The target is a SnoaL-like domain protein from Thalassovita, and the sequence used here may be a single domain of it. Its site brings together helices, strands and connecting loops, and the binder set against it is a helical miniprotein of 67 residues.

Target sequence: MPHPLDQFFAAWGRDDADAQGAAQRAALSAVLSPSCTYVDPNTPAPLAGAEAVIDYVSMFSTQMPGAAARVVTIDEHHGFARATVEFINNGAVMMRGQYFAELEGGTVSRLVGFTGMGDNL

Starting binder: KKERKILKKLLKRFLKYLKKKVSKKEFKKLKKRLNFSVSFLQDGGEASEEELMKAFEDIYEKFKKSQ

The predicted pose of the binder on its target:
Amino acid sequence: MPHPLDQFFAAWGRDDADAQGAAQRAALSAVLSPSCTYVDPNTPAPLAGAEAVIDYVSMFSTQMPGAAARVVTIDEHHGFARATVEFINNGAVMMRGQYFAELEGGTVSRLVGFTGMGDNL
Amino acid sequence: KKERKILKKLLKRFLKYLKKKVSKKEFKKLKKRLNFSVSFLQDGGEASEEELMKAFEDIYEKFKKSQ
């Protein structure tokens, strides 16, 4: 089975056939714990609950058509993961970020994202 | 830093273009979408100015189809 973080970020790319985002929301729901939390530099406050996270990703897809995300690498130990994620538009990598996650039994329970790789000092 | 300065310049130029092309109401909506999207277009990416402008254009085209 694909890693939950792979599934989560793959779902940020909404298929053209999924214009209303129903499949996108279902895919996200399958990999997020109901009480998961999410924060990145662009969230006005930490997002609480799977529905809030799903709404945020849905807004990403609505506002950035043709955009997607993918996990490049994952390092994991003791239920904690660090992932490098690329945000892509029309095949071009627009941004890379580092995400830190907590995992619970195959679902994601916490995500903290940072822009950049931390090596552009 | 350099990337953000260039991106901000391109966004400003594109907003100026849009101001001439859409209603005031539509402009406000597009500006919000573009500002949100800029946060996903910086740091660690190596997109050219052309690719950045295409991203802005794609947002505008999708907006037009949803109206």
């Amino acid at each position: 089975m694909p890693h939950p973080l792979d599934q989560f970020f793959a779902a940020w790319g909404r298929d053209d056939a999924d214009a209303q985002g129903a499949a996108q929301r279902a895919a996200l729901s399958a990999v997020l714990s109901p009480s998961c939390t999410y924060v990145d530099p662009n969230t006005p406050a930490p997002l609480a609950g799977a529905e809030a996270v799903i709404d945020y990703v849905s807004m990403f897809s609505t506002q950035m058509p043709g955009a997607a995300a993918r996990v490049v690498t994952i390092d994991e130990h003791h239920g904690f993961a660090r992932a490098t994620v690329e945000f892509i538009n029309n095949g071009a990598v627009m941004m890379r970020g580092q995400y830190f996650a907590e995992l619970e039994g195959g679902t994601v329970s916490r995500l903290v994202g940072f822009t950049g790789m931390g090596d552009n000092l | 830093k350099k990337e953000r300065k260039i991106l901000k310049k391109l966004l400003k130029r594109f907003l100026k273009y849009l101001k001439k092309k859409v209603s005031k109401k539509e402009f406000k909506k597009l500006k919000k979408r573009l500002n949100f999207s800029v946060s996903f277009l910086q740091d660690g990416g190596e997109a050219s100015e052309e690719e950045l402008m295409k991203a802005f254009e794609d947002i505008y085209e999708k907006f037009k189809k949803s109206q």

Every structure and outcome that follows is computed, with predicted complexes judged at their interface, and nothing has been measured. Each round makes one or more substitutions in the binder, starting from the running best, and is compared with that design. At the outset, the prediction cannot place the binder on the target with confidence.

Round 1 changes Ser37 to Met in the binder's second helix and Ile59 to Leu in its third. If these are engineered into the binder, the target is predicted to find it an essentially unchanged partner. Neither version has a trustworthy position on the target, so the comparison says little about either side chain. The starting design remains the running best.

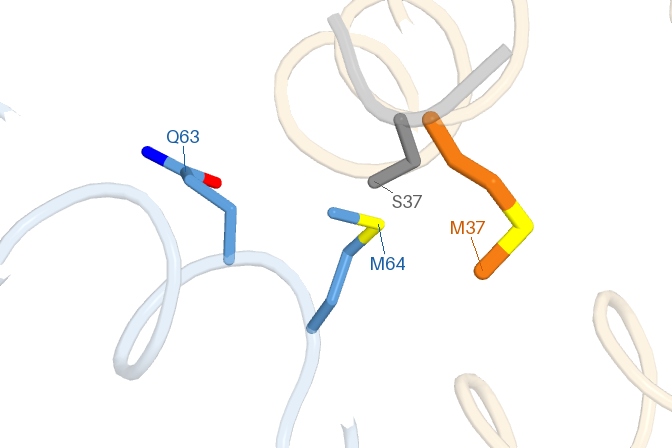
Ser37 to Met beside the target's Gln63 and Met64, with the old side chain gray, the new one orange and target residues blue, as in all the close-ups. Dashes in these pictures mark polar contacts in a single prediction; the discussion ignores those that don't recur across predictions.

Round 2 combines Phe36 to Tyr in the second helix, Gly45 to Ser in the loop that follows, and Met53 to Leu in the third helix. As a result, predicted affinity increases. The binder now has a definite position. Tyr36 lies against the target's Met59, Phe60, Gln63 and Met64, a mostly nonpolar patch well suited to an aromatic ring. Ser45 hydrogen bonds to the backbone of the target's Met94, while Leu53 makes no consistent contact. The credit cannot be divided, and all three are carried forward.

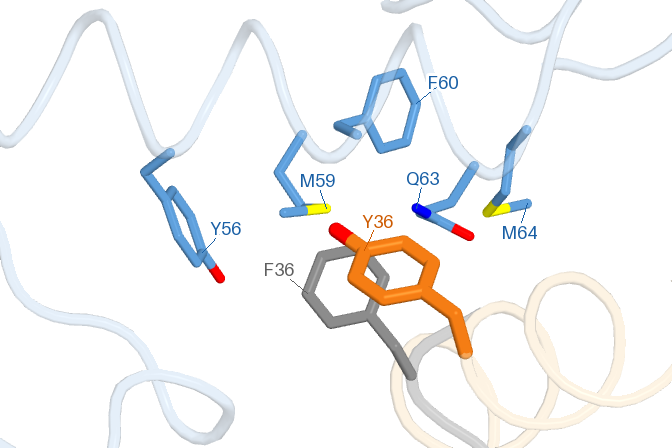
Phe36 to Tyr among the target's Tyr56, Met59, Phe60, Gln63 and Met64.

Round 3 changes Ser37 to Ala. What this variant does to modelled binding, relative to the running best, is improve it. Both side chains touch the target's Met64, so the difference probably lies in chemistry: a methyl group suits a methionine neighbor better than a hydroxyl does, and alanine also favors a helix. Ala37 is kept.

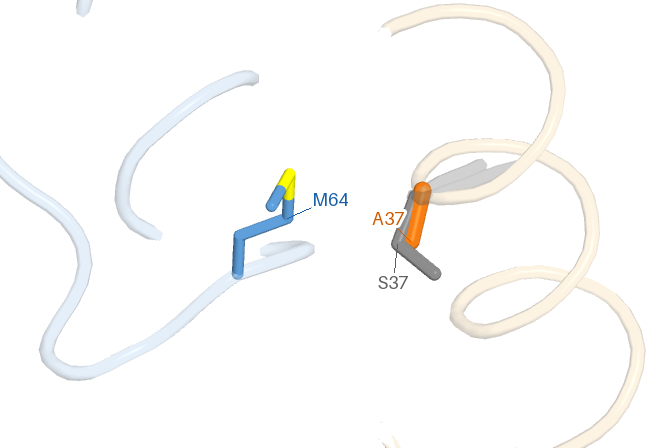
Ser37 to Ala next to the target's Met64.

Round 4 makes Ser39 to Thr and Phe40 to Ile in the second helix, with Asp58 to Ser in the third. If these go in, the target is expected to find the binder a far looser partner. The complex can no longer be placed reliably. In the running best, Phe40 nestles among the target's Phe60, Met64, Phe87 and Met95, Ser39 hydrogen bonds to the target's Asn42, and Asp58 to its Asn89 and Asn90. Taking a large ring out of that hydrophobic pocket is a plausible cause, though it is not tested alone. All three are discarded.

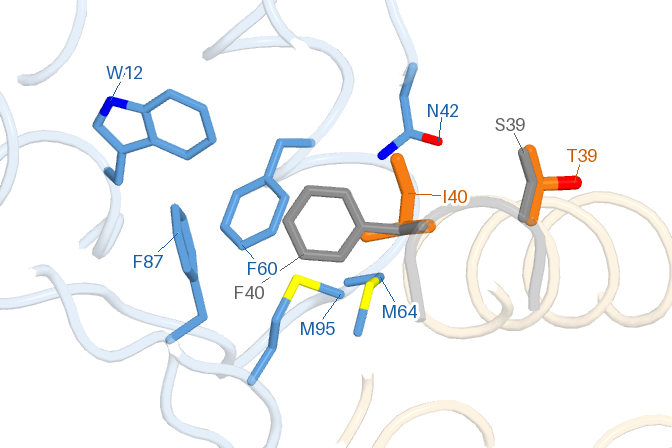
Phe40 to Ile and Ser39 to Thr, with the target's Trp12, Asn42, Phe60, Met64, Phe87 and Met95.

Round 5 brings Glu26 to Gln and Phe27 to Tyr in the second helix, and Ala55 to Met in the third. With these substitutions, computed affinity rises. Positions 26 and 27 have no lasting contact with the target before or after. Ala55 only grazes the target's Asn89 and Met94, whereas the long, flexible Met55 rests against both. That added surface may explain the gain, which comes even though Ser45 loses its hydrogen bond to the target. The three stay together.

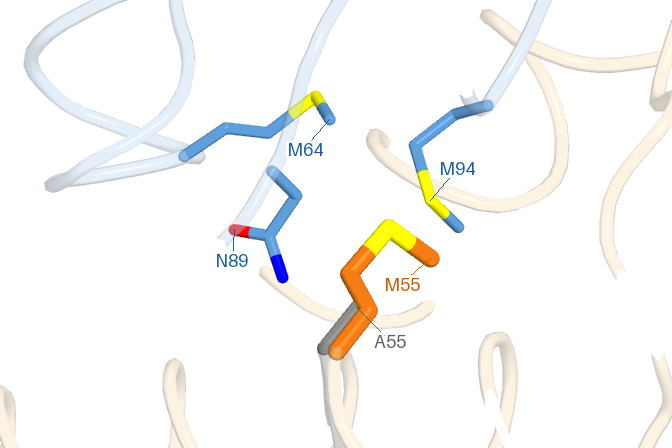
Ala55 to Met near the target's Met64, Asn89 and Met94.

Round 6 changes Arg33 to Ile in the second helix. What this does to predicted binding is reduce it. Both residues lean on the target's Gln63, so the contacts do not explain the loss. Perhaps a long side chain with a polar tip suits a glutamine neighbor better than a short, branched hydrocarbon. Arg33 stays.

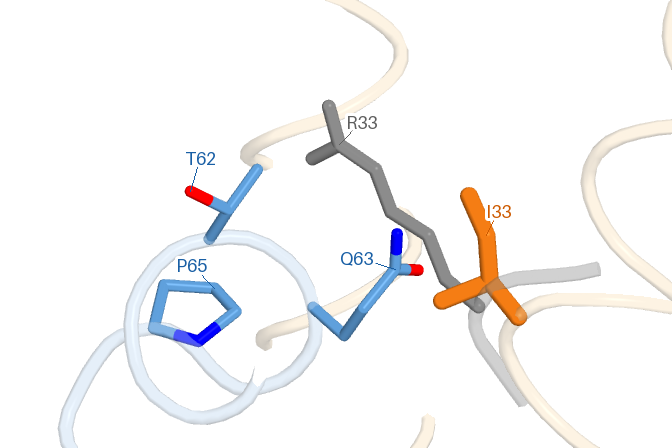
Arg33 to Ile beside the target's Thr62, Gln63 and Pro65.

Round 7 joins Lys1 to Ser at the binder's N-terminus, Ser39 to Asn in the second helix, and Gly44 to Ala in the loop. If the binder carries these, the target is predicted to find it a tighter partner. Residue 1 has no regular contact, and residue 39 only brushes the target's Asn42 in either form. Gly44 skims the target's Met94, Met95 and Thr115, but Ala44 sits firmly against the last two. A methyl filling a small gap is the likeliest explanation, and the whole set is adopted.

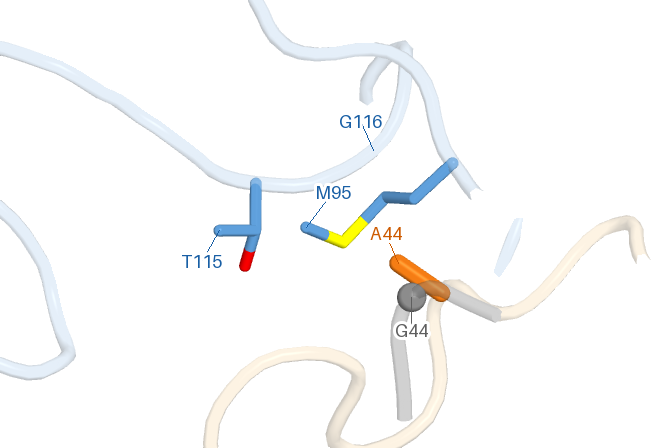
Gly44 to Ala with the target's Met95, Thr115 and Gly116.

Round 8 makes Phe40 to Tyr, Leu41 to Asn and Ser45 to His. As a result, modelled affinity falls sharply. Tyr40 keeps most of the pocket but loses the target's Trp12 and a backbone hydrogen bond to its Asn42. Leu41 lies across the target's Met94 and Met95, which Asn41 hardly reaches. His45 and the binder's Glu46 gain contacts on that strand, but Ala44 loses its hold, and the binder's Gln42 loses a hydrogen bond to the target's Asn42. Polar groups are probably costly on these nonpolar surfaces. None of the three is kept.

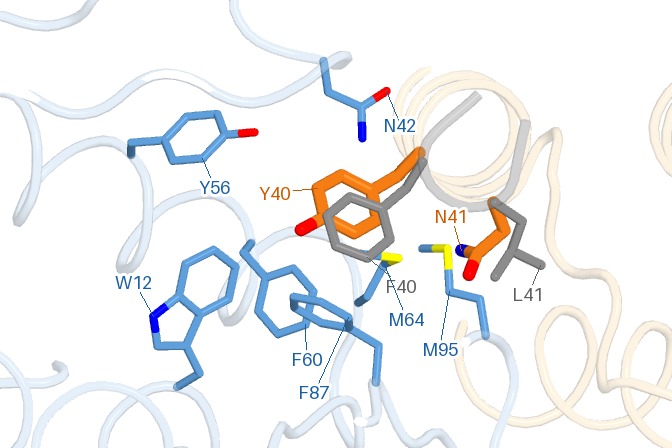
Phe40 to Tyr and Leu41 to Asn, with the target's Trp12, Asn42, Tyr56, Phe60, Met64, Phe87 and Met95.

Round 9 takes Tyr36 to Phe, Ala44 to Gly and Glu46 to Leu. What this variant is expected to do to binding is weaken it. Phe36 touches the same target residues as Tyr36, while Gly44 makes only glancing contacts. In the loop, Leu46 keeps the backbone hydrogen bond to the target's Met94 and adds contact with its Met95, but cannot form the salt bridge that Glu46 makes with the target's Arg96. Elsewhere, the binder's Asp58 gains a hydrogen bond and its Gln42 loses one. The missing charge and methyl are both reasonable suspects, and the running best stands.

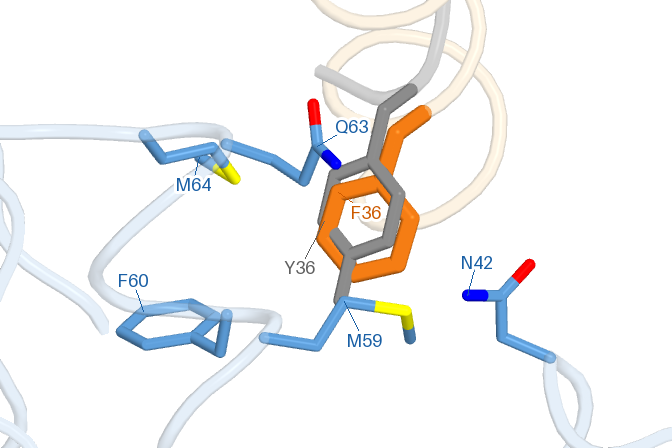
Tyr36 to Phe with the target's Asn42, Met59, Phe60, Gln63 and Met64.

Round 10 combines Tyr36 to Met, Leu41 to Gln and Glu46 to Ala. If these are built in, the target is predicted to find the binder a much looser partner. No reliable placement survives. The variant gives up the ring on the target's helical patch, the leucine on its Met94 and Met95, and the charge paired with its Arg96. Any or all could be responsible, and the set is dropped.

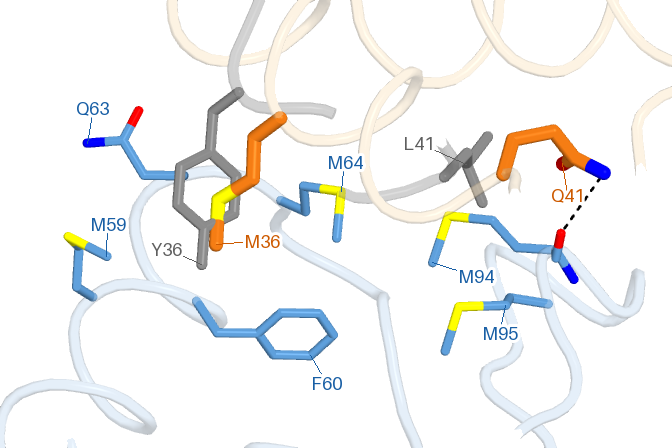
Tyr36 to Met and Leu41 to Gln, with the target's Met59, Phe60, Gln63, Met64, Met94 and Met95.

Round 11 changes Asp58 to Thr. As a result, computed affinity increases. In the running best, Asp58 hydrogen bonds to the target's Asn89, and Thr58 bonds to its Asn90 instead. This exchange does not by itself explain the gain, but a neutral hydroxyl may cost less to withdraw from water than a carboxylate. Thr58 is carried forward.

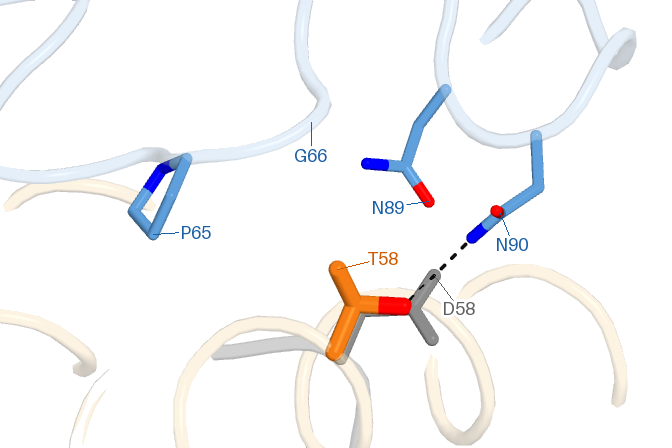
Asp58 to Thr near the target's Pro65, Gly66, Asn89 and Asn90.

Round 12 changes Phe63 to Tyr in the binder's third helix. What this does to predicted binding is essentially nothing. Neither ring engages the target consistently, so the added hydroxyl presumably has little to act on. Phe63 remains.

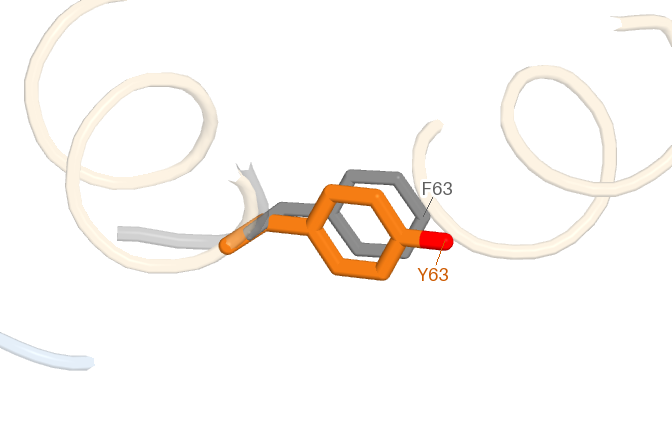
Phe63 to Tyr, with no target residue near enough to draw.

Round 13 pairs Leu41 to Gln with Ala47 to Leu in the loop. If both are introduced, the target is expected to find the binder a looser partner. Gln41 still meets the target's Met94 but loses its Met95. Leu47 adds the target's Ala92 to the Met94 contact that alanine makes. The binder's Phe40 and Glu46 gain strand contacts, yet along its third helix Glu51 leaves the target's Ala92, Met55 leaves its Met94, and Lys62 loses a salt bridge to its Asp16. The bulkier residue 47 may be displacing that helix. Both substitutions are set aside.

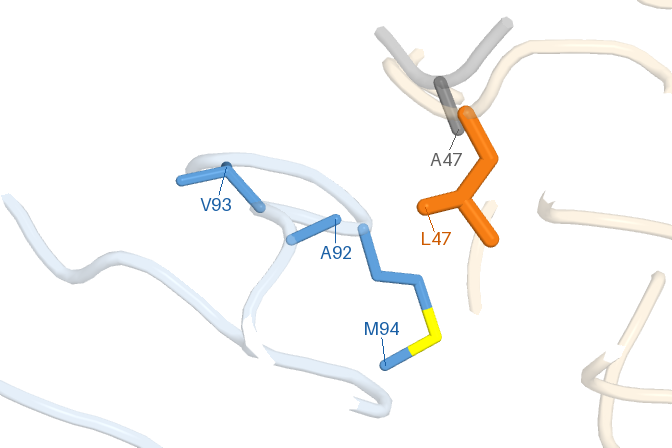
Ala47 to Leu beside the target's Ala92, Val93 and Met94.

Round 14 makes Arg33 to Tyr, Glu46 to Phe and, in the third helix, Lys54 to Ser. With these, modelled affinity drops steeply. Tyr33 keeps the contact with the target's Gln63. Phe46 still touches the target's Arg96, but loses both the salt bridge and the backbone hydrogen bond to its Met94. Ser54 scarcely reaches the target's Asn90, against which Lys54 rests. The two lost bonds at position 46 probably matter, although the other changes may contribute. The running best is retained.

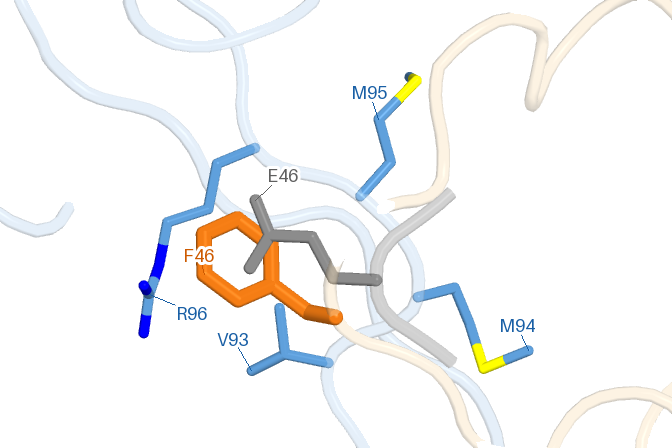
Glu46 to Phe with the target's Val93, Met94, Met95 and Arg96.

Round 15 changes Leu41 to Val. What this variant does to predicted binding is reduce it greatly. Leucine spans the target's Met94 and Met95, while valine, one carbon shorter, reaches only Met95. Because the substitution comes alone and stays hydrophobic, it suggests that length and shape matter here as well as nonpolar character. Leu41 stays.

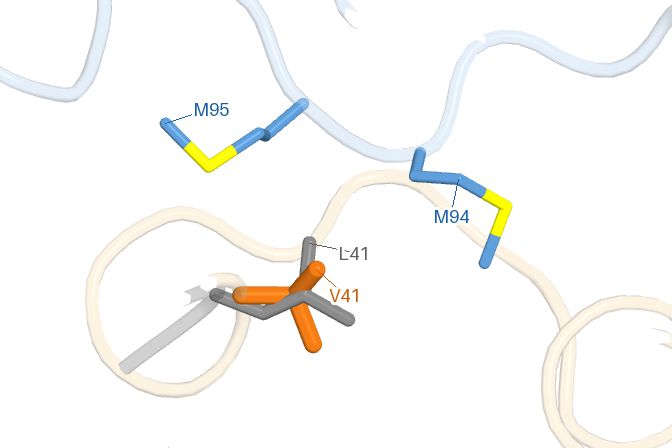
Leu41 to Val beside the target's Met94 and Met95.

Round 16 changes Leu34 to Ala in the second helix. If this is engineered in, the target is predicted to find the binder much the same partner. Neither side chain has a persistent target contact, in keeping with a position outside the interface. Leu34 is left in place.

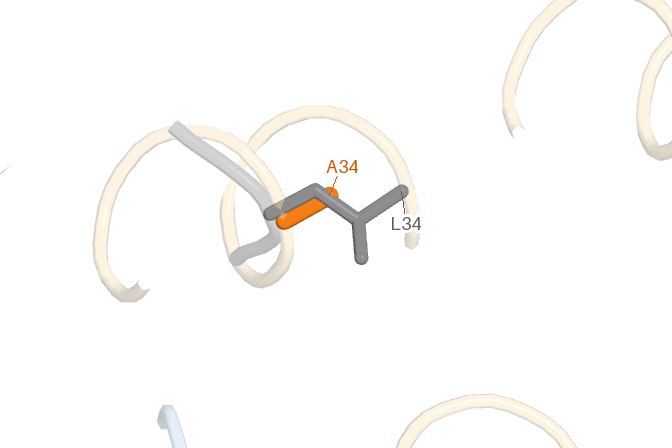
Leu34 to Ala, with no target residue close enough to show.

Round 17 changes Asn39 to Gln. As a result, computed affinity roughly holds. Both amides only brush the target's Asn42, and the extra methylene finds nothing new. Asn39 remains.

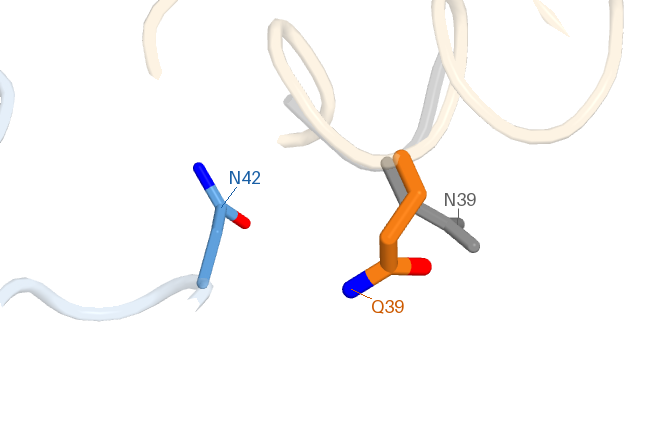
Asn39 to Gln next to the target's Asn42.

Round 18 pairs Gln42 to Gly in the loop with Glu51 to Asn in the third helix. What this variant does to modelled binding is improve it. Gly42 gives up the hydrogen bond to the target's Asn42. However, Asn51 touches the target's Met94 as well as the Ala92 that Glu51 reaches, and the binder's Ala47 gains a backbone hydrogen bond with that same Met94. A flexible glycine and a shorter residue 51 may together let the loop settle against the strand. Both are adopted.

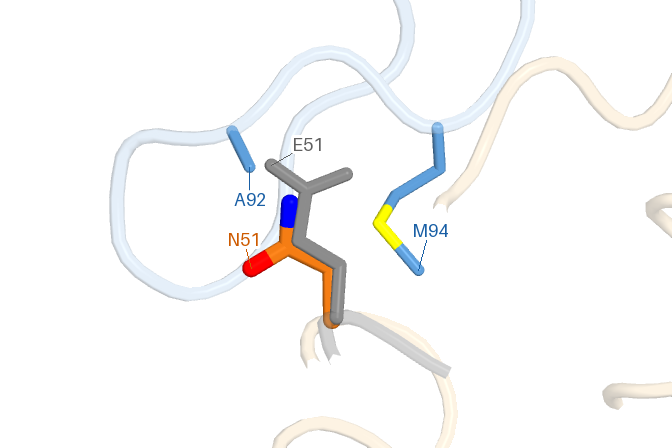
Glu51 to Asn with the target's Ala92 and Met94.

Round 19 makes Tyr36 to Phe, Leu41 to Ile and, in the third helix, Leu52 to Phe. If these are installed, the target is expected to find the binder a looser partner. Phe36 and Ile41 keep the neighbors their predecessors have. Phe52 presses on the target's Met94, which Leu52 only grazes, while the binder's Asn51 loses its contact there. The contacts leave the cause unclear, though crowding or the altered branching at position 41 is possible. The set is discarded.

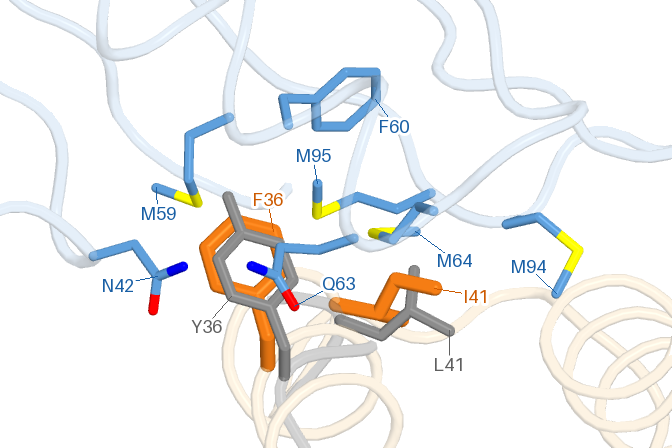
Tyr36 to Phe and Leu41 to Ile, with the target's Asn42, Met59, Phe60, Gln63, Met64, Met94 and Met95.

The best design overall is the one from round 18, which accumulates the substitutions of rounds 2, 3, 5, 7, 11 and 18. It is predicted to bind far better than the start, and its interface is modelled with confidence.

Final binder: SKERKILKKLLKRFLKYLKKKVSKKQYKKLKKRLNYAVNFLGDASEASEENLLKMFETIYEKFKKSQ

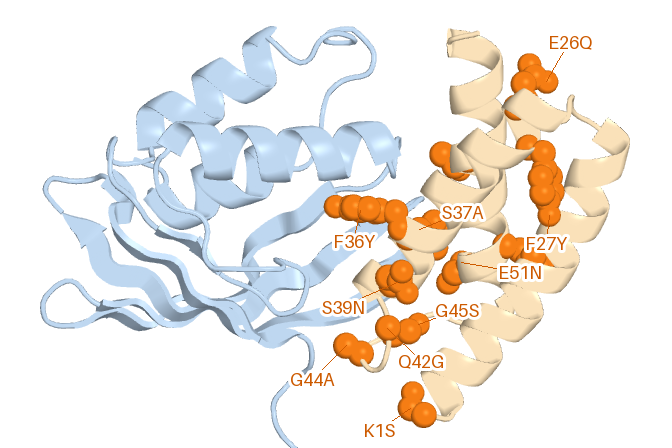
The whole final complex, with the target pale blue, the binder pale orange and side chains that differ from the start as orange spheres.

For this target, the predictions favor a hydrophobic center supplied by the binder's second helix. Phe40 fills the pocket formed by the target's Trp12, Phe60, Met64, Phe87 and Met95, and Leu41 spans its Met94 and Met95. Beside them, Tyr36 covers the target's helical patch, a small Ala37 meets its Met64, and the long Arg33 rests on its Gln63.

In the binder's loop, the predictions favor alanines at 44 and 47, backbone hydrogen bonds from residues 46 and 47 to the target's Met94, and an acidic Glu46 facing its Arg96. In the third helix, they favor Asn51 and Met55 against the target's Met94, a neutral Thr58 bonded to its Asn90, and a basic Lys62 opposite its Asp16.

The clearest things to avoid, each tested alone, are valine at binder position 41 and isoleucine at 33. Variants that replace Phe40, Tyr36 or Glu46, make residue 41 polar or enlarge Ala47 are also predicted to bind less well, though always in company with other changes. The substitutions tried alone at positions 34, 39 and 63 make little computed difference.